# Mutating a nanobody against a DUF2218 protein

The target was a DUF2218 domain-containing protein from Alphaproteobacteria.

Target sequence: MNDQTSSPAAARSTAEVPTASASKYLQQLCKHFQHKVPATFNAYAGRISFPAGDCDLSADDGVLKMTVTAKVASDLAQLQDIVDRHLVRFAFREELKVVWQKA

Starting nanobody, numbered sequentially: QWQLVESGGGLVQAGGSLRLSCTASGFPVSSYVMGWYRQTAGNEREWVAFIYADGATDYADSVKGRFTISRDNAKNTVYLQMNSLKPEDTAVYYCATEYLSRAYLDQYWGQGTPVTVSS

Here is the predicted structure of the unmutated complex.
Amino acid sequence: MNDQTSSPAAARSTAEVPTASASKYLQQLCKHFQHKVPATFNAYAGRISFPAGDCDLSADDGVLKMTVTAKVASDLAQLQDIVDRHLVRFAFREELKVVWQKA
Amino acid sequence: QWQLVESGGGLVQAGGSLRLSCTASGFPVSSYVMGWYRQTAGNEREWVAFIYADGATDYADSVKGRFTISRDNAKNTVYLQMNSLKPEDTAVYYCATEYLSRAYLDQYWGQGTPVTVSS
């Protein structure tokens, strides 16, 4: 069975990115998107509410965790792409790699 | 149709300053996220600075304290004031705007203006 045979359903994906700057990037991502969409955050946790779904962020012990929850499964890849492209841009000199896994 | 035209690039000695301009047509710069990026041959474009619709700014760590983004809404122009320039700032500088709809991120780019920082 795959997501293509179901009614539109939520889909979730998580990436865990090792970086000593996890809190910096969490706050930078949330501040950037807060200008366009609802976002709340502190140094350790954040949530960005895109029209197509949410991104929950946490920064703990040198790991940035990002969880994207799309309202409709076909939007998951686009939400992942928006978030990880901005992370990679903000972390340009660190050359981070983001690997998404289904929840 | 939207256009972005950069100007002000050139050759400057290390420690010097340049001011780049980006003039927009077809939309007001005050309504969108406006940004500067730079690119060296064989590399991806590096984000440099954003100015947001409400006037807030953000900078890449590599330029923070040396570069200032600003805008003049009457001239529909965004500026990048580059001070204390270093040879590693040598790049083609691009102005871009960022528009987020639903799940898409759209960008419009200028043609670029080359900056060379000599020792």
């Amino acid at each position: 069975m795959n997501d293509q045979t179901s009614s539109p359903a939520a889909a979730r994906s998580t990436a865990e990115v090792p970086t000593a700057s996890a809190s910096k990037y969490l706050q930078q991502l949330c501040k950037h998107f807060q200008h366009k969409v609802p976002a709340t955050f502190n140094a350790y946790a954040g949530r960005i509410s895109f029209p197509a779904g949410d991104c929950d962020l946490s920064a703990d012990d040198g790991v940035l965790k990002m969880t994207v929850t799309a309202k409709v499964a076909s939007d998951l890849a686009q939400l992942q792409d928006i978030v990880d492209r901005h992370l990679v841009r903000f972390a340009f000199r660190e050359e981070l790699k983001v690997v998404w896994q289904k929840a | 149709q939207w256009q972005l035209v950069e100007s002000g690039g050139g050759l400057v000695q290390a420690g010097g300053s340049l001011r780049l301009s980006c003039t927009a047509s077809g939309f007001p710069v005050s309504s969108y996220v406006m940004g500067w990026y730079r690119q060296t041959a064989g590399n991806e474009r590096e984000w440099v600075a954003f100015i947001y619709a409400d006037g807030a700014t953000d900078y890449a760590d590599s330029v923070k304290g040396r570069f200032t983004i600003s805008r003049d809404n009457a001239k529909n122009t965004v500026y990048l004031q580059m001070n204390s320039l270093k040879p590693e700032d040598t790049a083609v500088y691009y102005c871009a705007t960022e528009y987020l709809s639903r799940a898409y991120l759209d960008q419009y780019w200028g043609q670029g203006t080359p900056v060379t920082v000599s020792s």

All structures and binding outcomes here were computed, and none was measured in an experiment.

Round 1. Changing the nanobody's glutamate 98 to arginine, in CDR3, was predicted to be severely damaging. Glu98 had hydrogen-bonded to target His32 and His86 and formed a salt bridge with target Arg89, whereas the mutant could not be placed reliably. Reversing the charge probably turned attraction into repulsion. The starting design remained the parent.

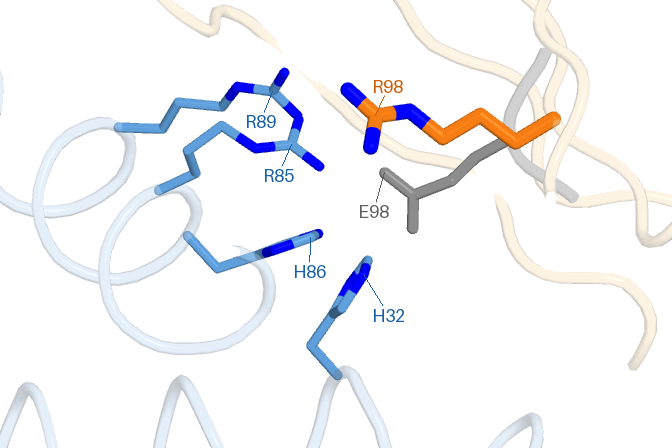
Glutamate 98 (gray) to arginine (orange), with the variant laid onto the parent's pose beside target His32, Arg85, His86 and Arg89 (blue). Dashes in these pictures mark polar contacts in a single prediction; the text follows the consensus of the predictions, so the two can differ.

Round 2. A CDR3 pair, arginine 102 to glycine and tyrosine 104 to arginine, ranked better. Position 102 gave up a salt bridge with target Asp75 and only grazed Pro51 and Ala52, while position 104 loosened its packing against target Gln78. Binder Glu98 gained contact with target Lys36. These shifts did not clearly explain the gain, and neither mutation could be credited alone. Both were carried forward.

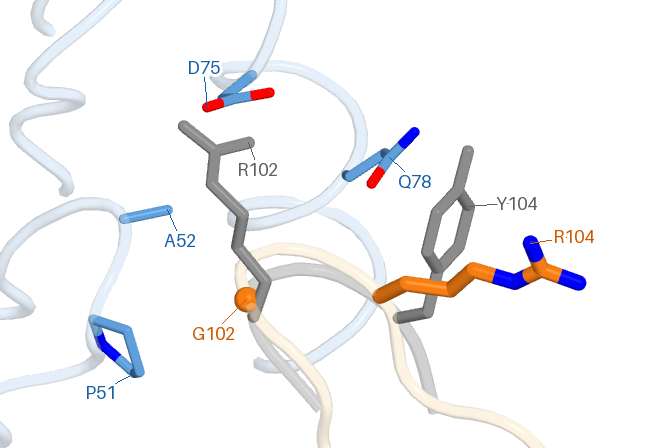
Arginine 102 to glycine and tyrosine 104 to arginine, with target Pro51, Ala52, Asp75 and Gln78.

Round 3. Mutating glutamine 107 to arginine, also in CDR3, ranked far worse and was dropped. The glutamine had hydrogen-bonded to target Arg85, but the mutant yielded no trustworthy complex. A positive side chain facing that arginine was probably repelled.

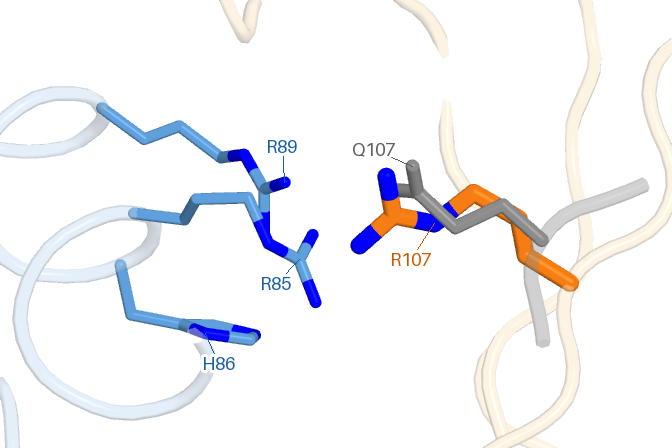
Glutamine 107 to arginine, near target Arg85, His86 and Arg89.

Round 4. In CDR1, valine 33 to aspartate was computed to be favorable. Valine had only brushed target His32 and Lys36, while aspartate formed a salt bridge with the lysine. Binder Asn43, Leu100 and Trp109 also gained packing. Together these apparently outweighed the loss of binder Asp58's hydrogen bond to target Gln28 and binder Glu98's salt bridge to target Arg89. Asp33 joined the parent.

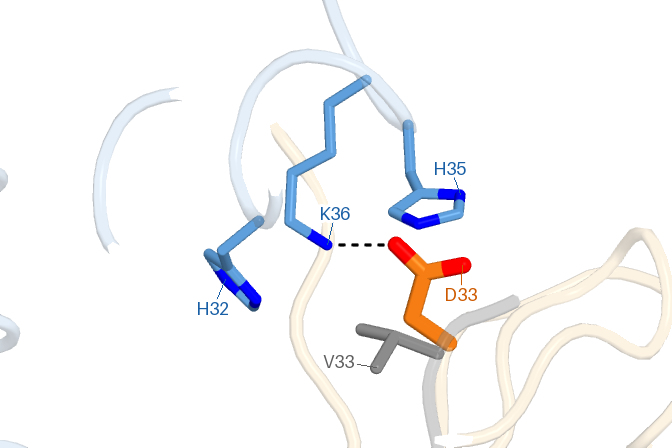
Valine 33 to aspartate, with target His32, His35 and Lys36.

Round 5. Glutamine 107 to aspartate was predicted to be advantageous. Hydrogen bonds to target Arg85 and Arg89 became salt bridges, and binder Leu105 shifted its packing from target His86 to Phe33. Taken with round 3, this suggested that these helical arginines favor a negative partner over a neutral one and reject a positive one. The variant became the parent.

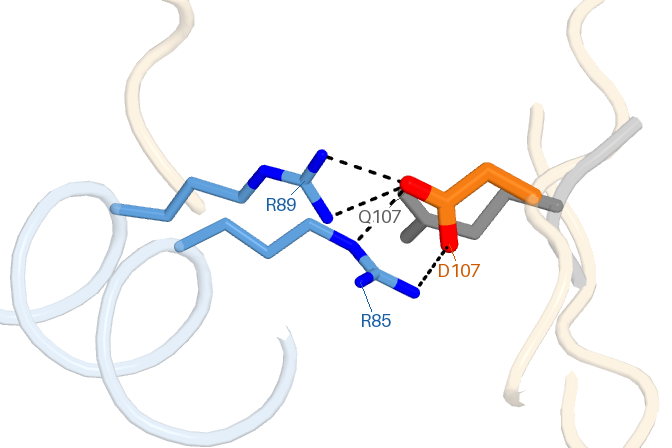
Glutamine 107 to aspartate, beside target Arg85 and Arg89.

Round 6. The CDR2 mutation tyrosine 52 to phenylalanine ranked worse. The ring still lay against target His32 and His35, but removing the hydroxyl removed the hydrogen bond to His32. That bond seemed to matter, and the parent kept its tyrosine.

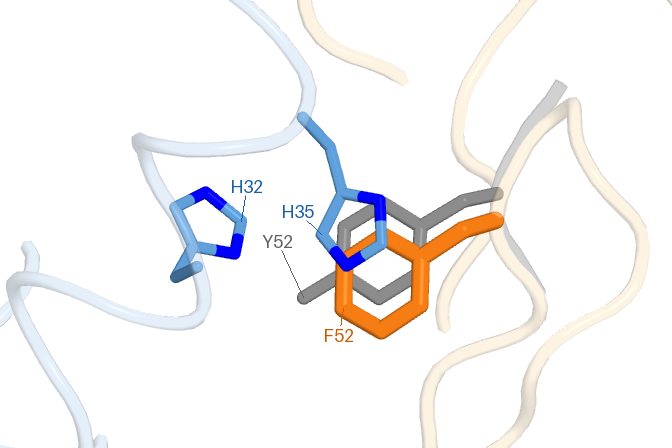
Tyrosine 52 to phenylalanine, with target His32 and His35.

Round 7. Phenylalanine 50 to glutamine in CDR2, combined with arginine 104 to tyrosine, was computed to be unfavorable. Phe50 had rested against target His32 and Phe90, whereas glutamine scarcely reached His32. Tyr104 regained packing with target Gln78, but binder Asp107 lost its salt bridge to target Arg89. Lost aromatic packing was a plausible cause, though the mutations were not tested separately. Neither was kept.

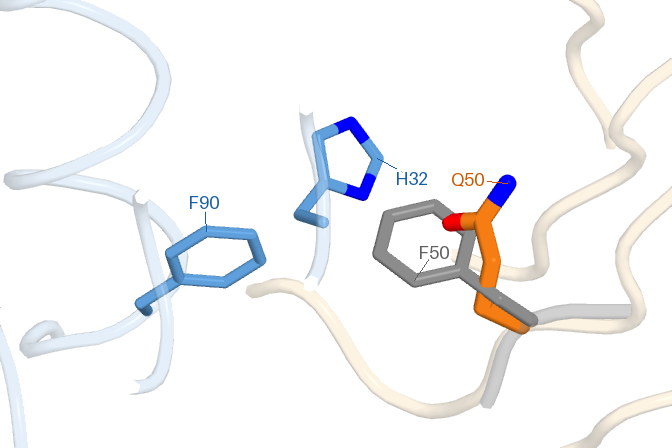
Phenylalanine 50 to glutamine, with target His32 and Phe90.

Round 8. Leucine 105 to methionine, in CDR3, was predicted to be tolerated, ranking about level with the parent. Methionine preserved the packing against target Phe33 and Ile82 and the backbone hydrogen bond to Arg85, and also reached Lys36. One hydrophobic side chain apparently stood in for another. With no clear gain, leucine stayed.

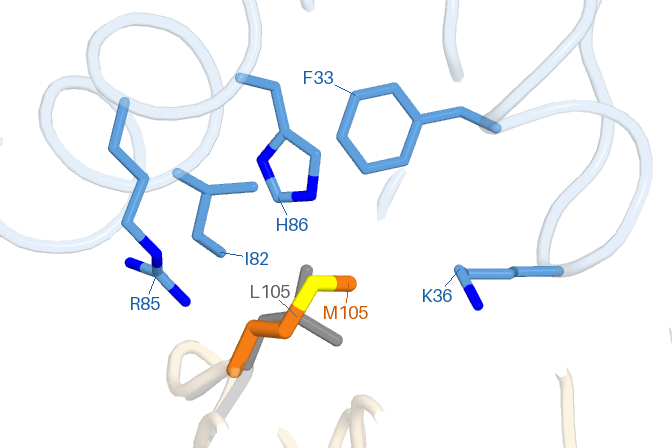
Leucine 105 to methionine, among target Phe33, Lys36, Ile82, Arg85 and His86.

Round 9. Together, aspartate 58 to threonine in CDR2 and leucine 105 to lysine ranked far worse. In the parent, Asp58 had a hydrogen bond to target Gln28 and a salt bridge to Lys31, and Leu105 sat against target Phe33 and Ile82. The variant had no dependable binding mode and was discarded. Removing the acid, putting a charge on a hydrophobic patch, or both could have been responsible.

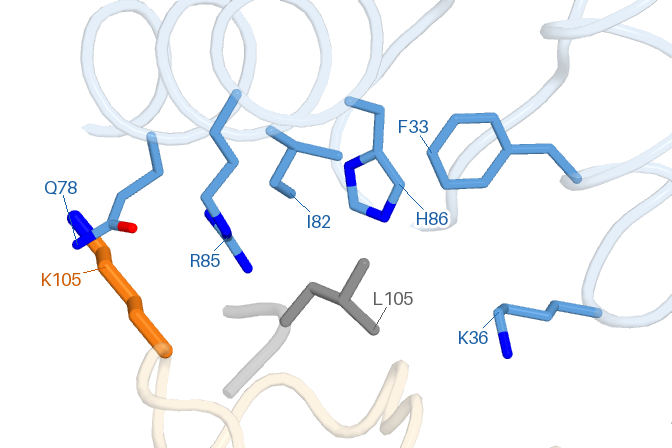
Leucine 105 to lysine, with the variant laid onto the parent's pose near target Phe33, Lys36, Gln78, Ile82, Arg85 and His86.

Round 10. Aspartate 54 to tyrosine, in CDR2, was computed to be unfavorable and was not kept. Aspartate had made only glancing contact with target His35, while tyrosine both packed against it and hydrogen-bonded to it. The added contacts did not explain the lower rank.

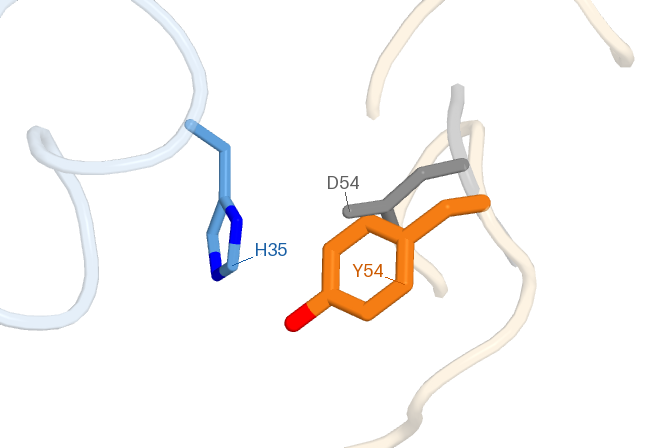
Aspartate 54 to tyrosine, beside target His35.

Round 11. Changing aspartate 107 to glutamate left the ranking essentially unchanged. The longer acid kept the salt bridges to target Arg85 and Arg89, suggesting that charge mattered more here than length. The parent retained Asp107.

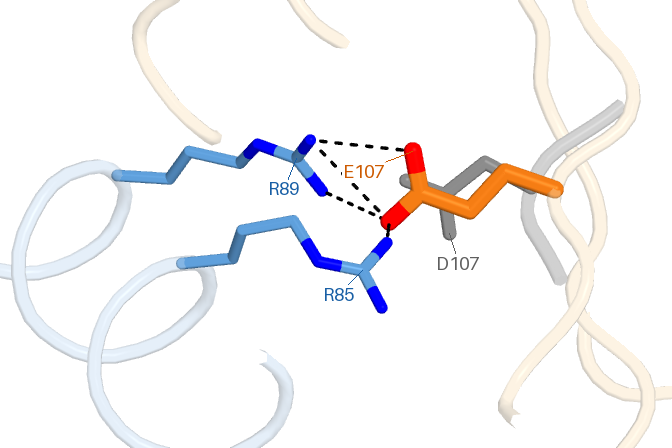
Aspartate 107 to glutamate, with target Arg85 and Arg89.

Round 12. In CDR2, alanine 56 to histidine was computed to be roughly neutral. Histidine settled against target His35, which alanine had hardly reached. As in round 10, more contact with His35 brought no predicted benefit, and alanine stayed.

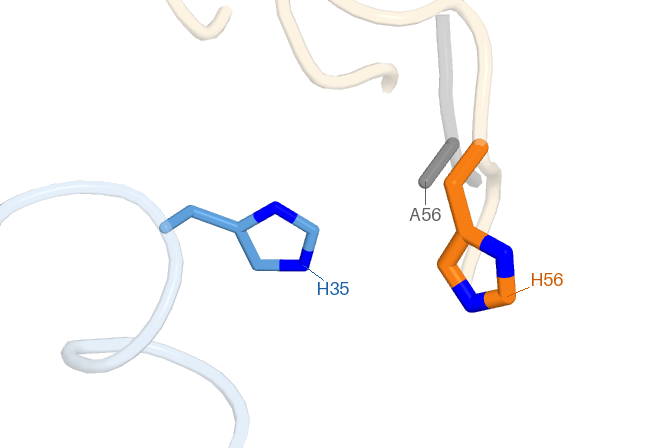
Alanine 56 to histidine, next to target His35.

Round 13. Glutamate 98 to arginine, now made in the updated parent, ranked far worse. Glu98 had hydrogen-bonded to target His32 and His86 and formed a salt bridge with Lys36. The mutant was modelled in a different pose, with Arg98 hydrogen-bonded to target Ser49 and lying against Thr40 and the like-charged Arg47. This suggested that the original site could not accommodate arginine, and Glu98 was retained.

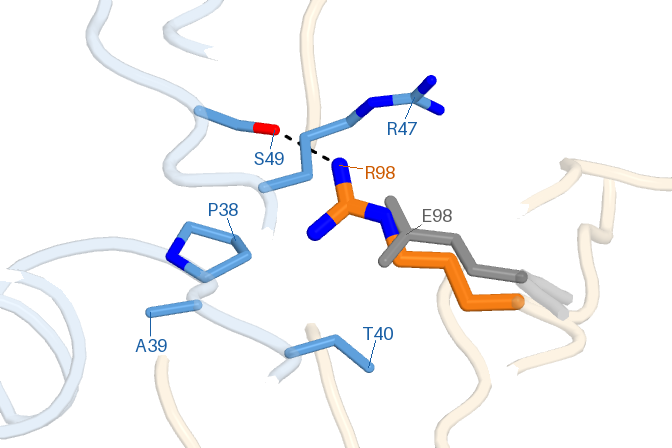
Glutamate 98 to arginine, with the parent laid onto the new pose near target Pro38, Ala39, Thr40, Arg47 and Ser49.

Round 14. Pairing tyrosine 52 to threonine with glycine 102 to leucine was predicted to be highly damaging. Threonine still touched target His35 but lost both packing and hydrogen bonding with His32, and binder Phe50 lost contact with target Phe90. A new main-chain hydrogen bond from Leu102 to target Ala52 evidently did not compensate. The loss at His32 echoed round 6, although either mutation could have contributed. Both were dropped.

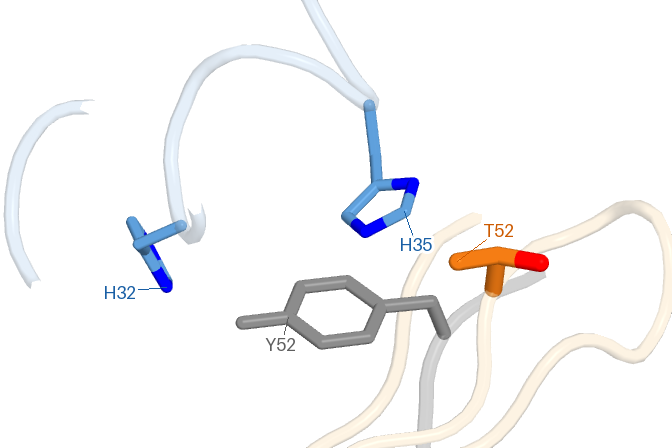
Tyrosine 52 to threonine, with target His32 and His35.

Round 15. Leucine 105 to glutamate was computed to be strongly unfavorable. Glutamate kept contact with target Ile82 and added a salt bridge to Arg85, but no longer packed against Phe33. Binder Leu100 also lost contact with target Pro51. Since methionine had been tolerated, this position probably needed hydrophobic bulk more than a charge pair. Leucine stayed.

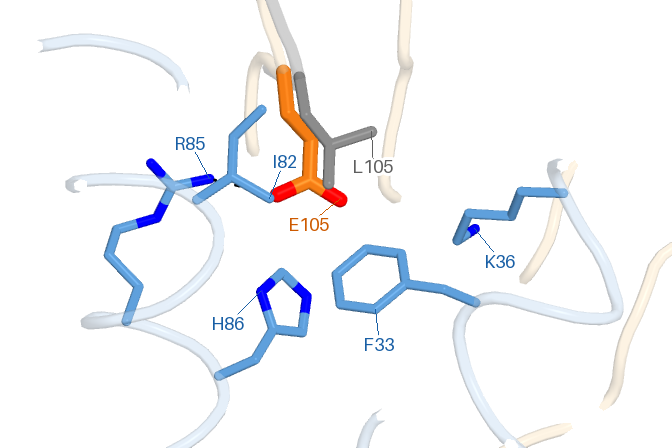
Leucine 105 to glutamate, among target Phe33, Lys36, Ile82, Arg85 and His86.

Round 16. Glycine 102 to methionine with leucine 105 to serine ranked far worse, leaving the parent unchanged. Met102 packed against target Pro51 and made a backbone hydrogen bond to Gln78. Ser105 touched target Ile82 and hydrogen-bonded to Arg85, but lost Phe33. This fitted a need for a sizeable hydrophobic residue at 105, though added bulk at 102 could also have hurt.

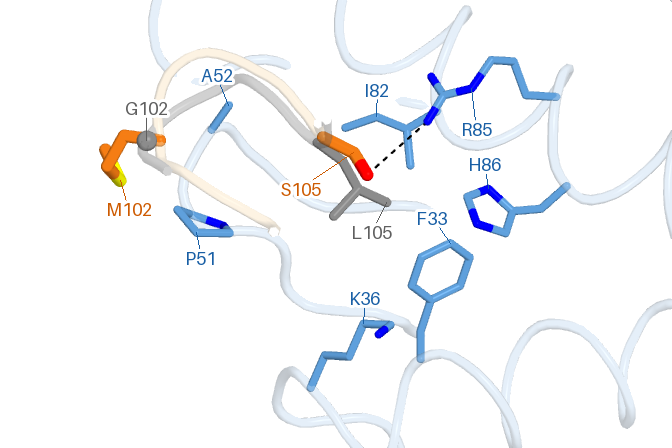
Leucine 105 to serine and glycine 102 to methionine, with target Phe33, Lys36, Pro51, Ala52, Ile82, Arg85 and His86.

The best design overall was the parent from round 5, which ranked far better than the start and had a confidently predicted interface. It carried valine 33 to aspartate, arginine 102 to glycine, tyrosine 104 to arginine and glutamine 107 to aspartate.

Final sequence: QWQLVESGGGLVQAGGSLRLSCTASGFPVSSYDMGWYRQTAGNEREWVAFIYADGATDYADSVKGRFTISRDNAKNTVYLQMNSLKPEDTAVYYCATEYLSGARLDDYWGQGTPVTVSS

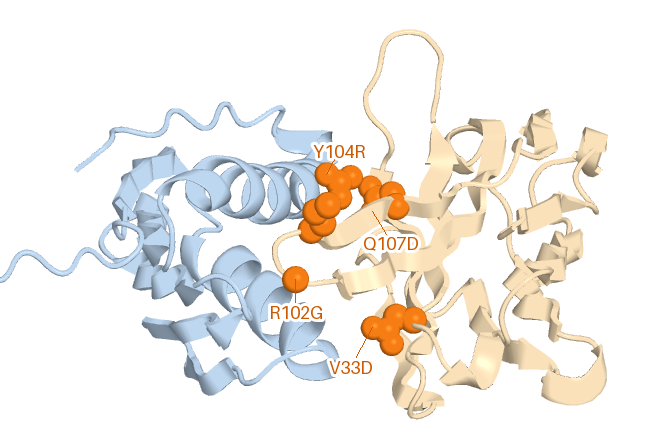
The final complex, with the target pale blue, the nanobody pale orange and the side chains that differ from the start as orange spheres.

Against this target's basic helical face, the predictions favored acidic binder residues: Asp33 facing Lys36, Glu98 facing His32, Lys36 and His86, and aspartate or glutamate at 107 facing Arg85 and Arg89. Binder Asp58 and Asp61 also paired with target Lys31 and Lys24, though neither was tested alone.

Among these charges, the predictions favored leucine or methionine at binder position 105, against target Phe33 and Ile82, and tyrosine at 52, with its hydroxyl bonded to target His32. An aromatic residue at 50, against target His32 and Phe90, had support only from a paired mutation, as did Gly102 and Arg104. The predictions disfavored arginine at 98 or 107 and every variant with a polar or charged residue at 105, and they gave no reward for larger side chains at 54 or 56 reaching toward target His35.